Scientist: The target is a RICIN domain-containing protein from Streptomycetaceae.

Target sequence: MKRTSAIRFLAVAAATAALGFAGANPAAANGAVDWTNKMTGTCLDVNSKDYATMGPCTGDKNWYDVMQNDTNWIEFENGSDGRRCLDSNARGSVYVGPCDAPEKNNRYQRWSEEKWKGGWVLKNVATGRCLAIDKADVRTLPCNANNPWQFWE

Starting minibinder: MDEERREEDLRKRKLSKAFRVLVRLLLENGDSLTEEEMVKIAFKESGINDEESKEEVKKHYKILKKRIEDQ

Computed backbone of the complex, before any changes:
């Protein structure tokens, strides 16, 4: 298949086994991942203006998922050499920008990955809002178990 | 980045725009437009003109429509 680029992207797993229990993260170890929205079947991607968007799921693994602690993850834009991170703000915009140094503990660049009945939720640590598709845009919204647009896999 | 990667990146961006158009149309006009009308609008607004990308958009329309209707 021309759309499959698996031979170009070797998974480099820096395994961190940080498993507790009911809240187990789907990415139990650091690594390259995609996030597929369960409502749309599209993959979290970034547009030419650095805003989060819906993209085709090509298998290219758009993110490098790195655990900071049991409840905090950084989503590096894969291929950025740790320089660009998934970021958000109090208004619910989602984008990539320069990663703050980890010791600054920029909570807007930190995401909890939680398993709910509907799927995985990516909750912004600073705002408590959930990554979702809202009227064709990727944003954060107040987390709501009855909103199927906020679930990822 | 070689020429094949540039071309694939452009194709992905057009697909992304087409998907956004389809979601918007299904949410705003789901009963007033047919599948053919929605995908033609998505092709026009995204700039997609190659057959492989058109098939991907049509495939994705069916996924979106079913999932939105099942809600």
């Amino acid at each position: 298949m021309k759309r499959t680029s698996a031979i170009r992207f070797l998974a480099v797993a820096a395994a961190t086994a940080a498993l507790g229990f009911a809240g187990a993260n789907p990415a139990a170890a650091n690594g390259a991942v995609d996030w597929t929205n369960k409502m749309t079947g599209t993959c979290l991607d970034v547009n030419s203006k650095d805003y989060a968007t819906m993209g085709p799921c090509t298998g290219d693994k758009n993110w490098y998922d790195v655990m900071q602690n049991d409840t905090n993850w950084i989503e590096f834009e894969n291929g950025s050499d740790g320089r660009r991170c998934l970021d958000s703000n109090a208004r619910g915009s989602v984008y990539v920008g320069p990663c703050d140094a980890p010791e600054k503990n920029n909570r807007y660049q930190r995401w909890s990955e939680e398993k709910w009945k509907g799927g995985w939720v990516l909750k912004n640590v600073a705002t408590g809002r959930c990554l979702a598709i809202d009227k064709a845009d990727v944003r954060t919204l107040p987390c709501n178990a009855n909103n199927p647009w906020q679930f990822w896999e | 980045m070689d020429e094949e990667r540039r071309e694939e990146d452009l194709r992905k961006r057009k697909l992304s725009k087409a998907f956004r158009v389809l979601v918007r149309l299904l949410l705003e006009n789901g009963d007033s437009l047919t599948e053919e009308e929605m995908v033609k609008i998505a092709f026009k607004e995204s700039g997609i003109n190659d057959e492989e990308s058109k098939e991907e958009v049509k495939k994705h329309y069916k996924i979106l429509k079913k999932r939105i209707e099942d809600q």

Every structure and binding verdict here comes from computation rather than experiment.

Would L15K/I63L in the binder be a gain or a loss for binding?

Colleague: A large predicted loss. L15, on helix 1, packs against target P56, a contact the charged lysine fails to hold. On helix 3, I63 only grazes target T40, and leucine has no stable partner. The binder shifts, and its K12 loses the salt bridge to target D60. Proline probably wants a nonpolar neighbour. The starting design remains the parent.

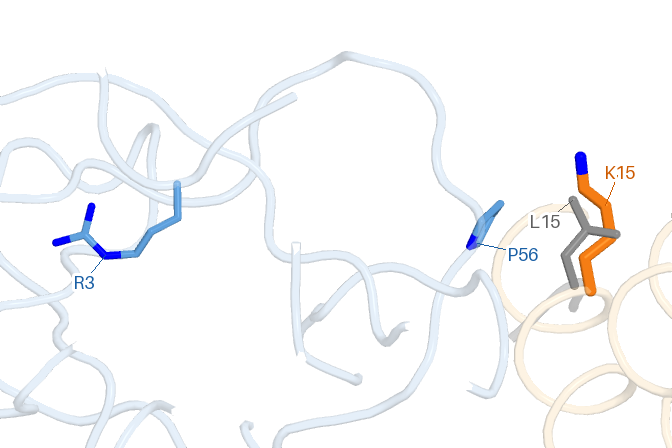
L15K near target R3 and P56, with old side chains gray, new ones orange and target residues blue. Dashes in these pictures mark polar contacts in a single prediction; a bond that most other predictions lack is treated as absent in the text.

Scientist: Tighter or looser binding after F19Y/R24L?

Colleague: Tighter, as modelled. Tyrosine keeps the phenylalanine's contacts with target T42, G55 and P56. Further along helix 1, leucine settles against target A136, which arginine only brushed, and plausibly suits that methyl group better. Binder R20 gives up its contact with target M54 and its hydrogen bond to the A136 backbone. Either substitution could explain the gain, and both enter the parent.

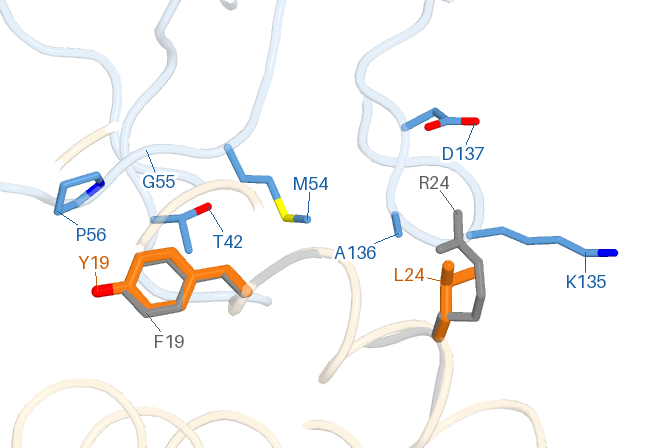
F19Y/R24L beside target T42, G55, P56 and A136.

Scientist: Is R20L/L64M favourable or unfavourable?

Colleague: Strongly unfavourable in the prediction. Leucine at 20 lies against target M54 and A136 but cannot replace arginine's salt bridge to D137. Methionine at 64, on helix 3, meets target T40 just as leucine does. The lost charge pair is the likelier cause, though binder V23 also loses touch with target A136.

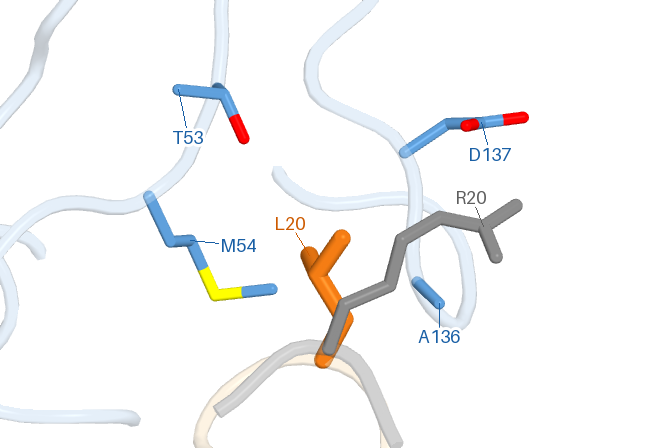
R20L among target M54, A136 and D137.

Scientist: Does Y19F/H60A undermine what the parent does well?

Colleague: Yes, predicted binding weakens. The restored phenylalanine keeps the ring's contacts and adds target M54. Binder H60, on helix 3, hydrogen-bonds to the target's T40 backbone and rests on G41 and T42, while alanine holds none of these. Binder L27 also leaves target W149. Alanine may be too small, but reverting position 19 could contribute.

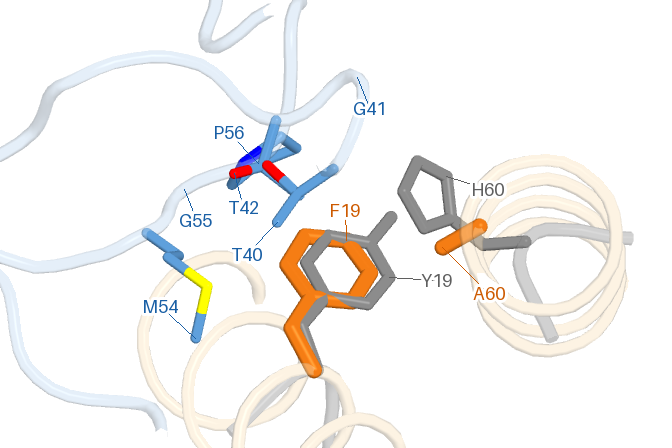
Y19F/H60A near target T40, G41, T42 and P56.

Scientist: Does V23K/H60Y favour or disfavour binding?

Colleague: It is predicted to disfavour it heavily, leaving no reliable bound arrangement. In the parent, V23 nestles among target M54, A136 and W149. A lysine would bring charge into that nonpolar patch, and tyrosine might crowd the histidine's site, but both explanations are inferences.

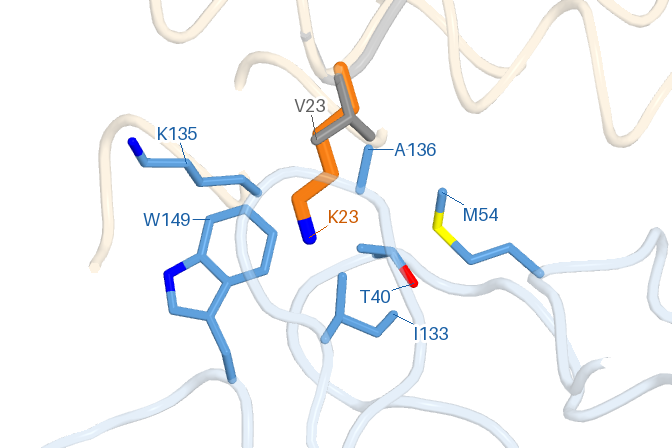
V23K laid onto the parent's pose, near target M54, A136 and W149.

Scientist: Does R67M/Q71M improve binding?

Colleague: No, the modelled outcome is much worse, and the binder's placement becomes uncertain. R67, on helix 3, hydrogen-bonds to the target's K38 backbone and leans on M39, while the terminal Q71 touches target M39 and P148. Methionine's side chain cannot donate that hydrogen bond, which may matter.

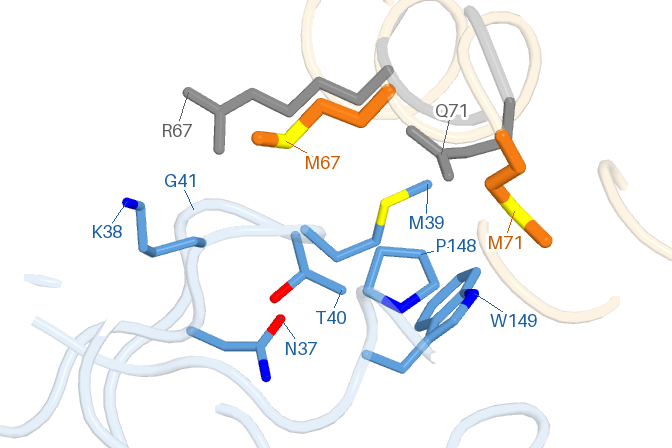
R67M/Q71M superimposed on the parent's pose, by target K38, M39 and P148.

Scientist: Would Y19W/L24F be a gain or a loss?

Colleague: A large computed loss. Tryptophan keeps target T42 and G55 and reaches M54, but lets go of P56. Phenylalanine only skims target A136, where leucine sits snugly. Although binder R20 regains target M54, the larger side chains seem to fit this surface poorly.

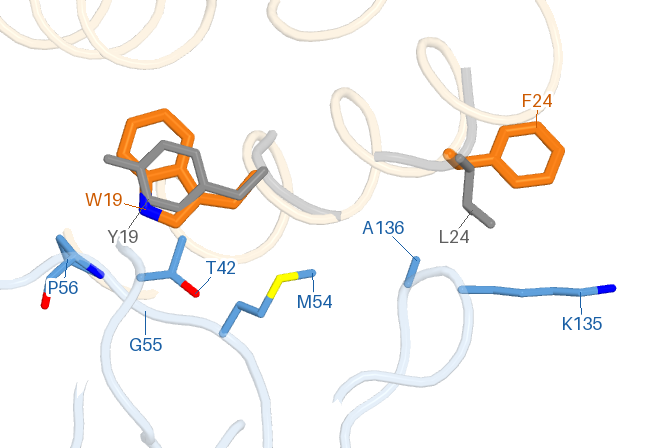
Y19W/L24F near target T42, M54, P56 and A136.

Scientist: Tighter or looser after Y19E/V23I?

Colleague: Far looser, by prediction, with no trustworthy complex. Glutamate replaces the ring covering target T42, G55 and P56 with a charge that has no obvious partner there. Isoleucine is a milder change, though its extra carbon might crowd target M54, A136 and W149.

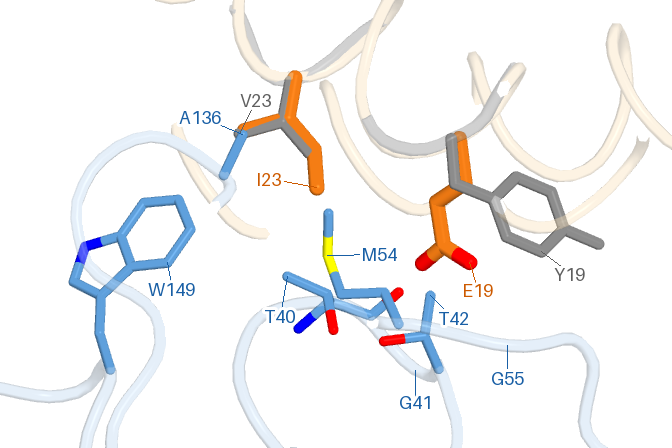
V23I/Y19E placed on the parent's pose, near target T42, M54, G55 and W149.

Scientist: Is L27V/L64R favourable or unfavourable?

Colleague: Very unfavourable in the model, which finds no convincing way to dock it. The parent's L27, on helix 1, contacts target W149, and its L64 contacts target T40. Valine may fall short of the tryptophan, while arginine puts a long, charged side chain where a nonpolar one fits.

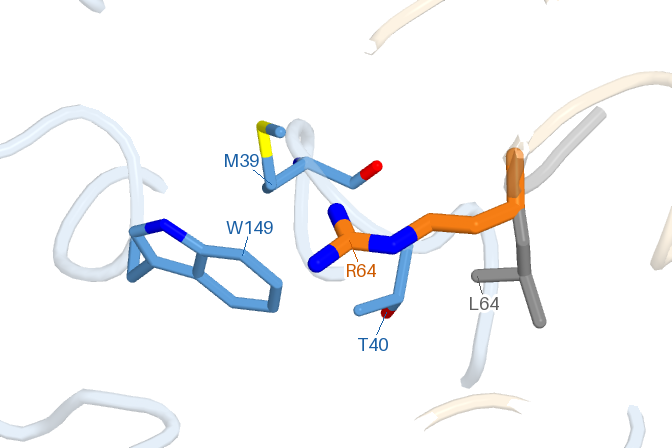
L64R overlaid on the parent's pose, beside target M39, T40 and W149.

Scientist: Does R67Q/I68A undermine the parent?

Colleague: Yes, it is expected to bind less well. Glutamine preserves both the hydrogen bond to the target's K38 backbone and the contact with M39. Next door, isoleucine lies against target M39 and W149, whereas alanine hardly reaches even M39. That points to lost nonpolar contact, without clearing the change in charge.

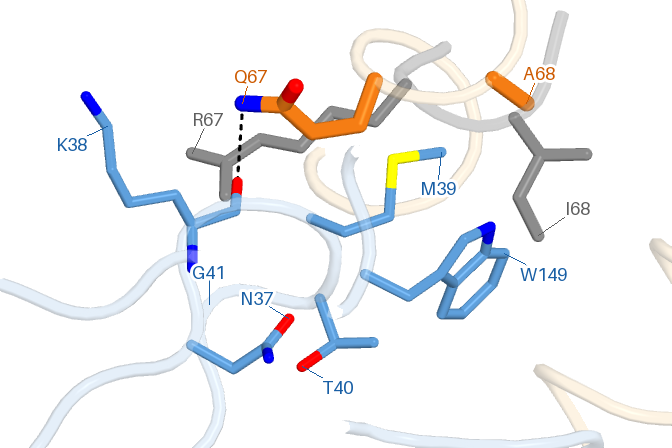
R67Q/I68A near target K38, M39 and W149.

Scientist: Does R13H/S16V favour or disfavour binding?

Colleague: The prediction strongly disfavours it. S16, on helix 1, hydrogen-bonds to the target's M54 backbone. Valine has no hydroxyl and simply rests on target T53, probably a poor exchange. Histidine at 13 mostly loses arginine's contact with target S48, and binder K12 switches its salt bridge from target D60 to D45.

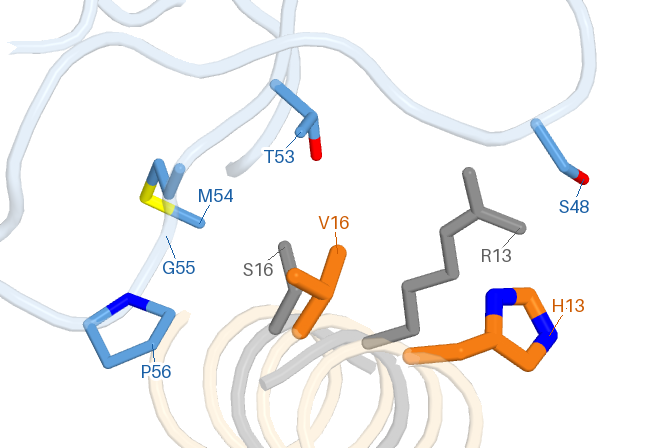
S16V/R13H beside target S48, T53 and M54.

Scientist: Does L24I/I68V improve binding?

Colleague: No, modelled binding gets worse. Isoleucine at 24 still meets target A136. Valine at 68 keeps target M39 but loses W149, as alanine does. Reach at 68 may matter in this parent, although the altered branching at 24 could also have a cost.

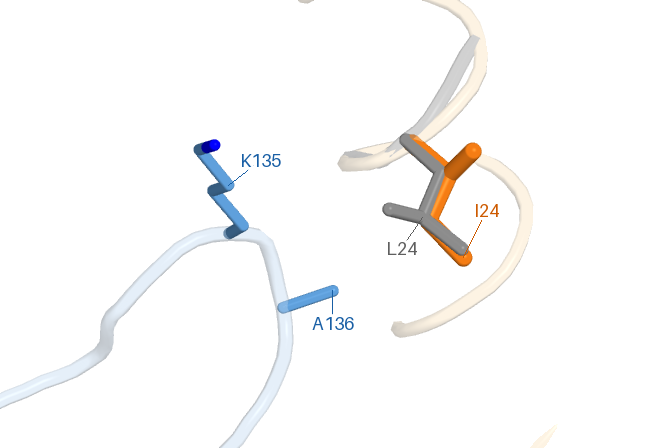
L24I next to target K135 and A136.

Scientist: Would R13E/H60V be a gain or a loss?

Colleague: A predicted gain. Where arginine merely touches target S48, glutamate hydrogen-bonds to both its side chain and its backbone. Valine at 60 gives up histidine's hydrogen bond but stays on target T42, which alanine does not. Binder I63 now rests on target T40 and G41, and binder Y19 adds target M54, though binder I68 leaves target M39. New polar bonds and repacking may both help. This mutant becomes the parent.

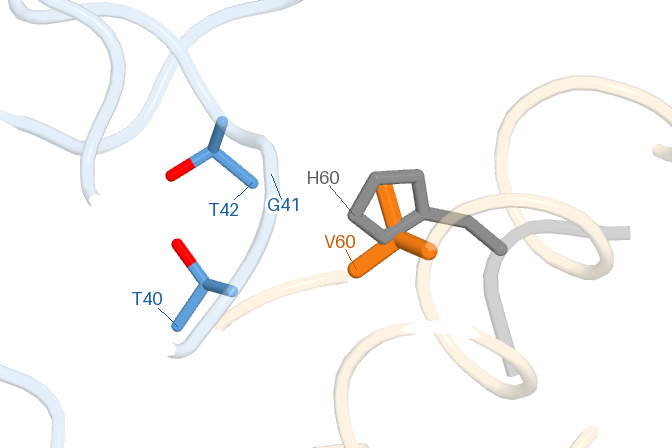
H60V by target T40, G41 and T42.

Scientist: Tighter or looser after I63K/R67N?

Colleague: Neither, really, according to the prediction. Lysine keeps isoleucine's contacts with target T40 and G41, presumably through its hydrocarbon stem. Asparagine retains arginine's contacts and adds a hydrogen bond to the target's M39 backbone, while binder Q71 loses M39. The parent stays.

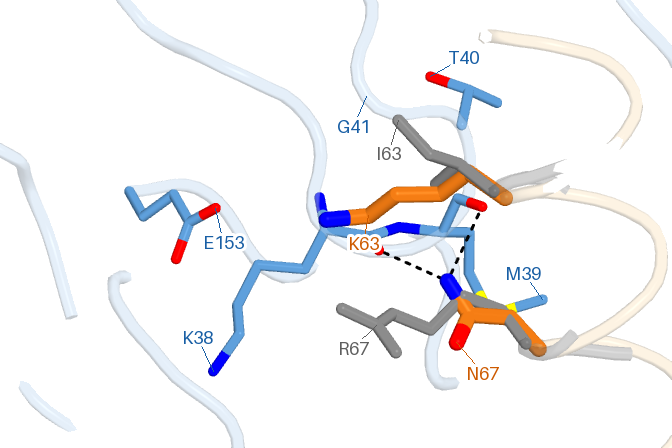
I63K/R67N alongside target K38, M39, T40 and G41.

Scientist: Is K12E/R20Y favourable or unfavourable?

Colleague: Highly unfavourable as computed, with no dependable binding position. Tyrosine cannot maintain R20's salt bridge to target D137. K12 lies on target P56, near the acidic D45 and D60, so glutamate there could be repelled. Both substitutions remove positive charge facing target aspartates.

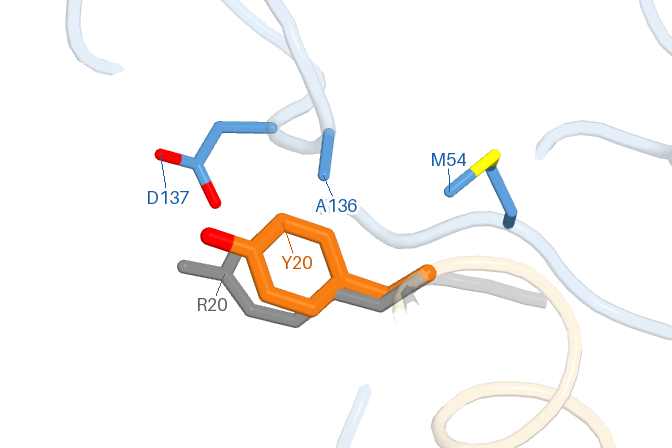
R20Y laid onto the parent's pose, near target M54, A136 and D137.

Scientist: Does Y19S/R20W undermine the parent?

Colleague: Yes, severely in the prediction, and no credible complex emerges. Serine is probably too small to cover target T42, M54, G55 and P56 as tyrosine does. Tryptophan adds bulk by target A136 and again removes the charge that pairs with D137.

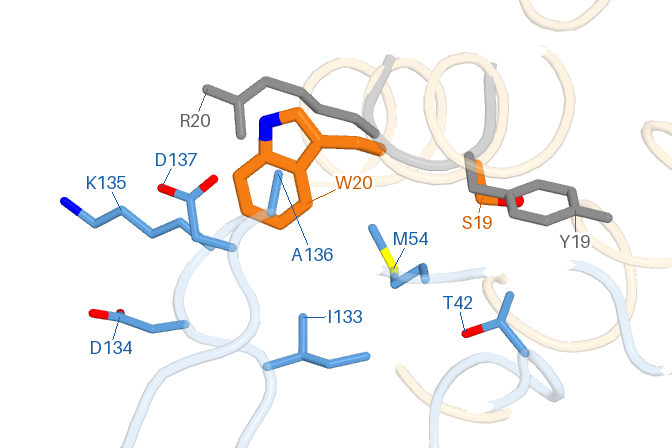
Y19S/R20W superimposed on the parent's pose, near target T42, M54, A136 and D137.

Scientist: Does D9V/K12R favour or disfavour binding?

Colleague: It is predicted to do neither. Position 9 makes no lasting target contact as aspartate or valine. Arginine at 12 keeps lysine's contact with target P56 and adds a salt bridge to D45. The contacts don't explain why that brings no gain, and the parent is retained.

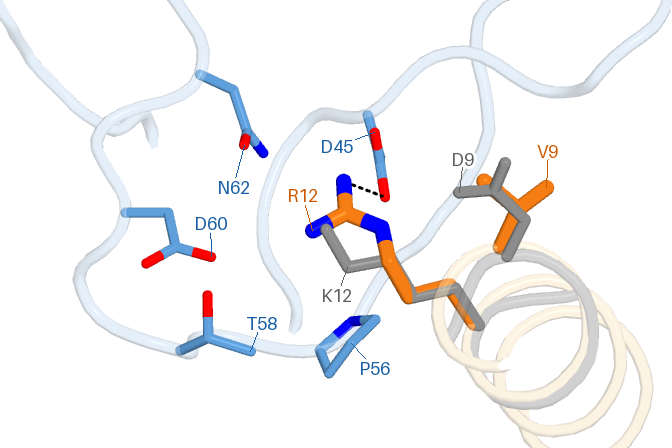
K12R/D9V near target D45, P56 and D60.

Scientist: Which design is best overall?

Colleague: The one carrying R13E/F19Y/R24L/H60V, which is predicted to bind better than the start and has a confidently modelled interface.

Its sequence: MDEERREEDLRKEKLSKAYRVLVLLLLENGDSLTEEEMVKIAFKESGINDEESKEEVKKVYKILKKRIEDQ

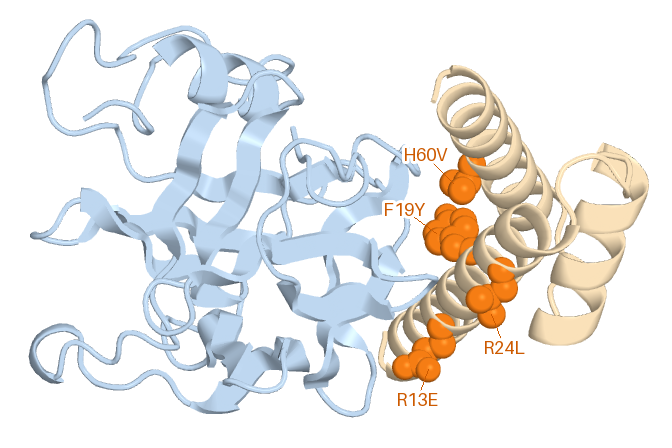
The whole final complex, with the target pale blue, the binder pale orange and side chains that differ from the start as orange spheres.

Scientist: What does this target want from a binder?

Colleague: Since the substitutions come in pairs, individual preferences are inferred. On helix 1, the predictions favour nonpolar L15 against target P56, a tyrosine or phenylalanine at 19 over target T42, G55 and P56, and aliphatic V23, L24 and L27 across target M54, A136 and W149. Around these, they favour lysine or arginine at 12, glutamate at 13 for target S48, serine at 16 for the target's M54 backbone, and arginine at 20 for target D137.

On helix 3, they favour compact V60 on target T42, nonpolar L64 on target T40 and a hydrogen-bond donor at 67 for the target's K38 backbone. Position 63 can be isoleucine or lysine, at least with asparagine at 67. Isoleucine is the safer choice at 68, though it makes no steady target contact in the final design.

The predictions argue against charge at 15, 19, 23 or 64, larger rings at 19 or 24, and removing the hydroxyl at 16 or the positive charge at 20.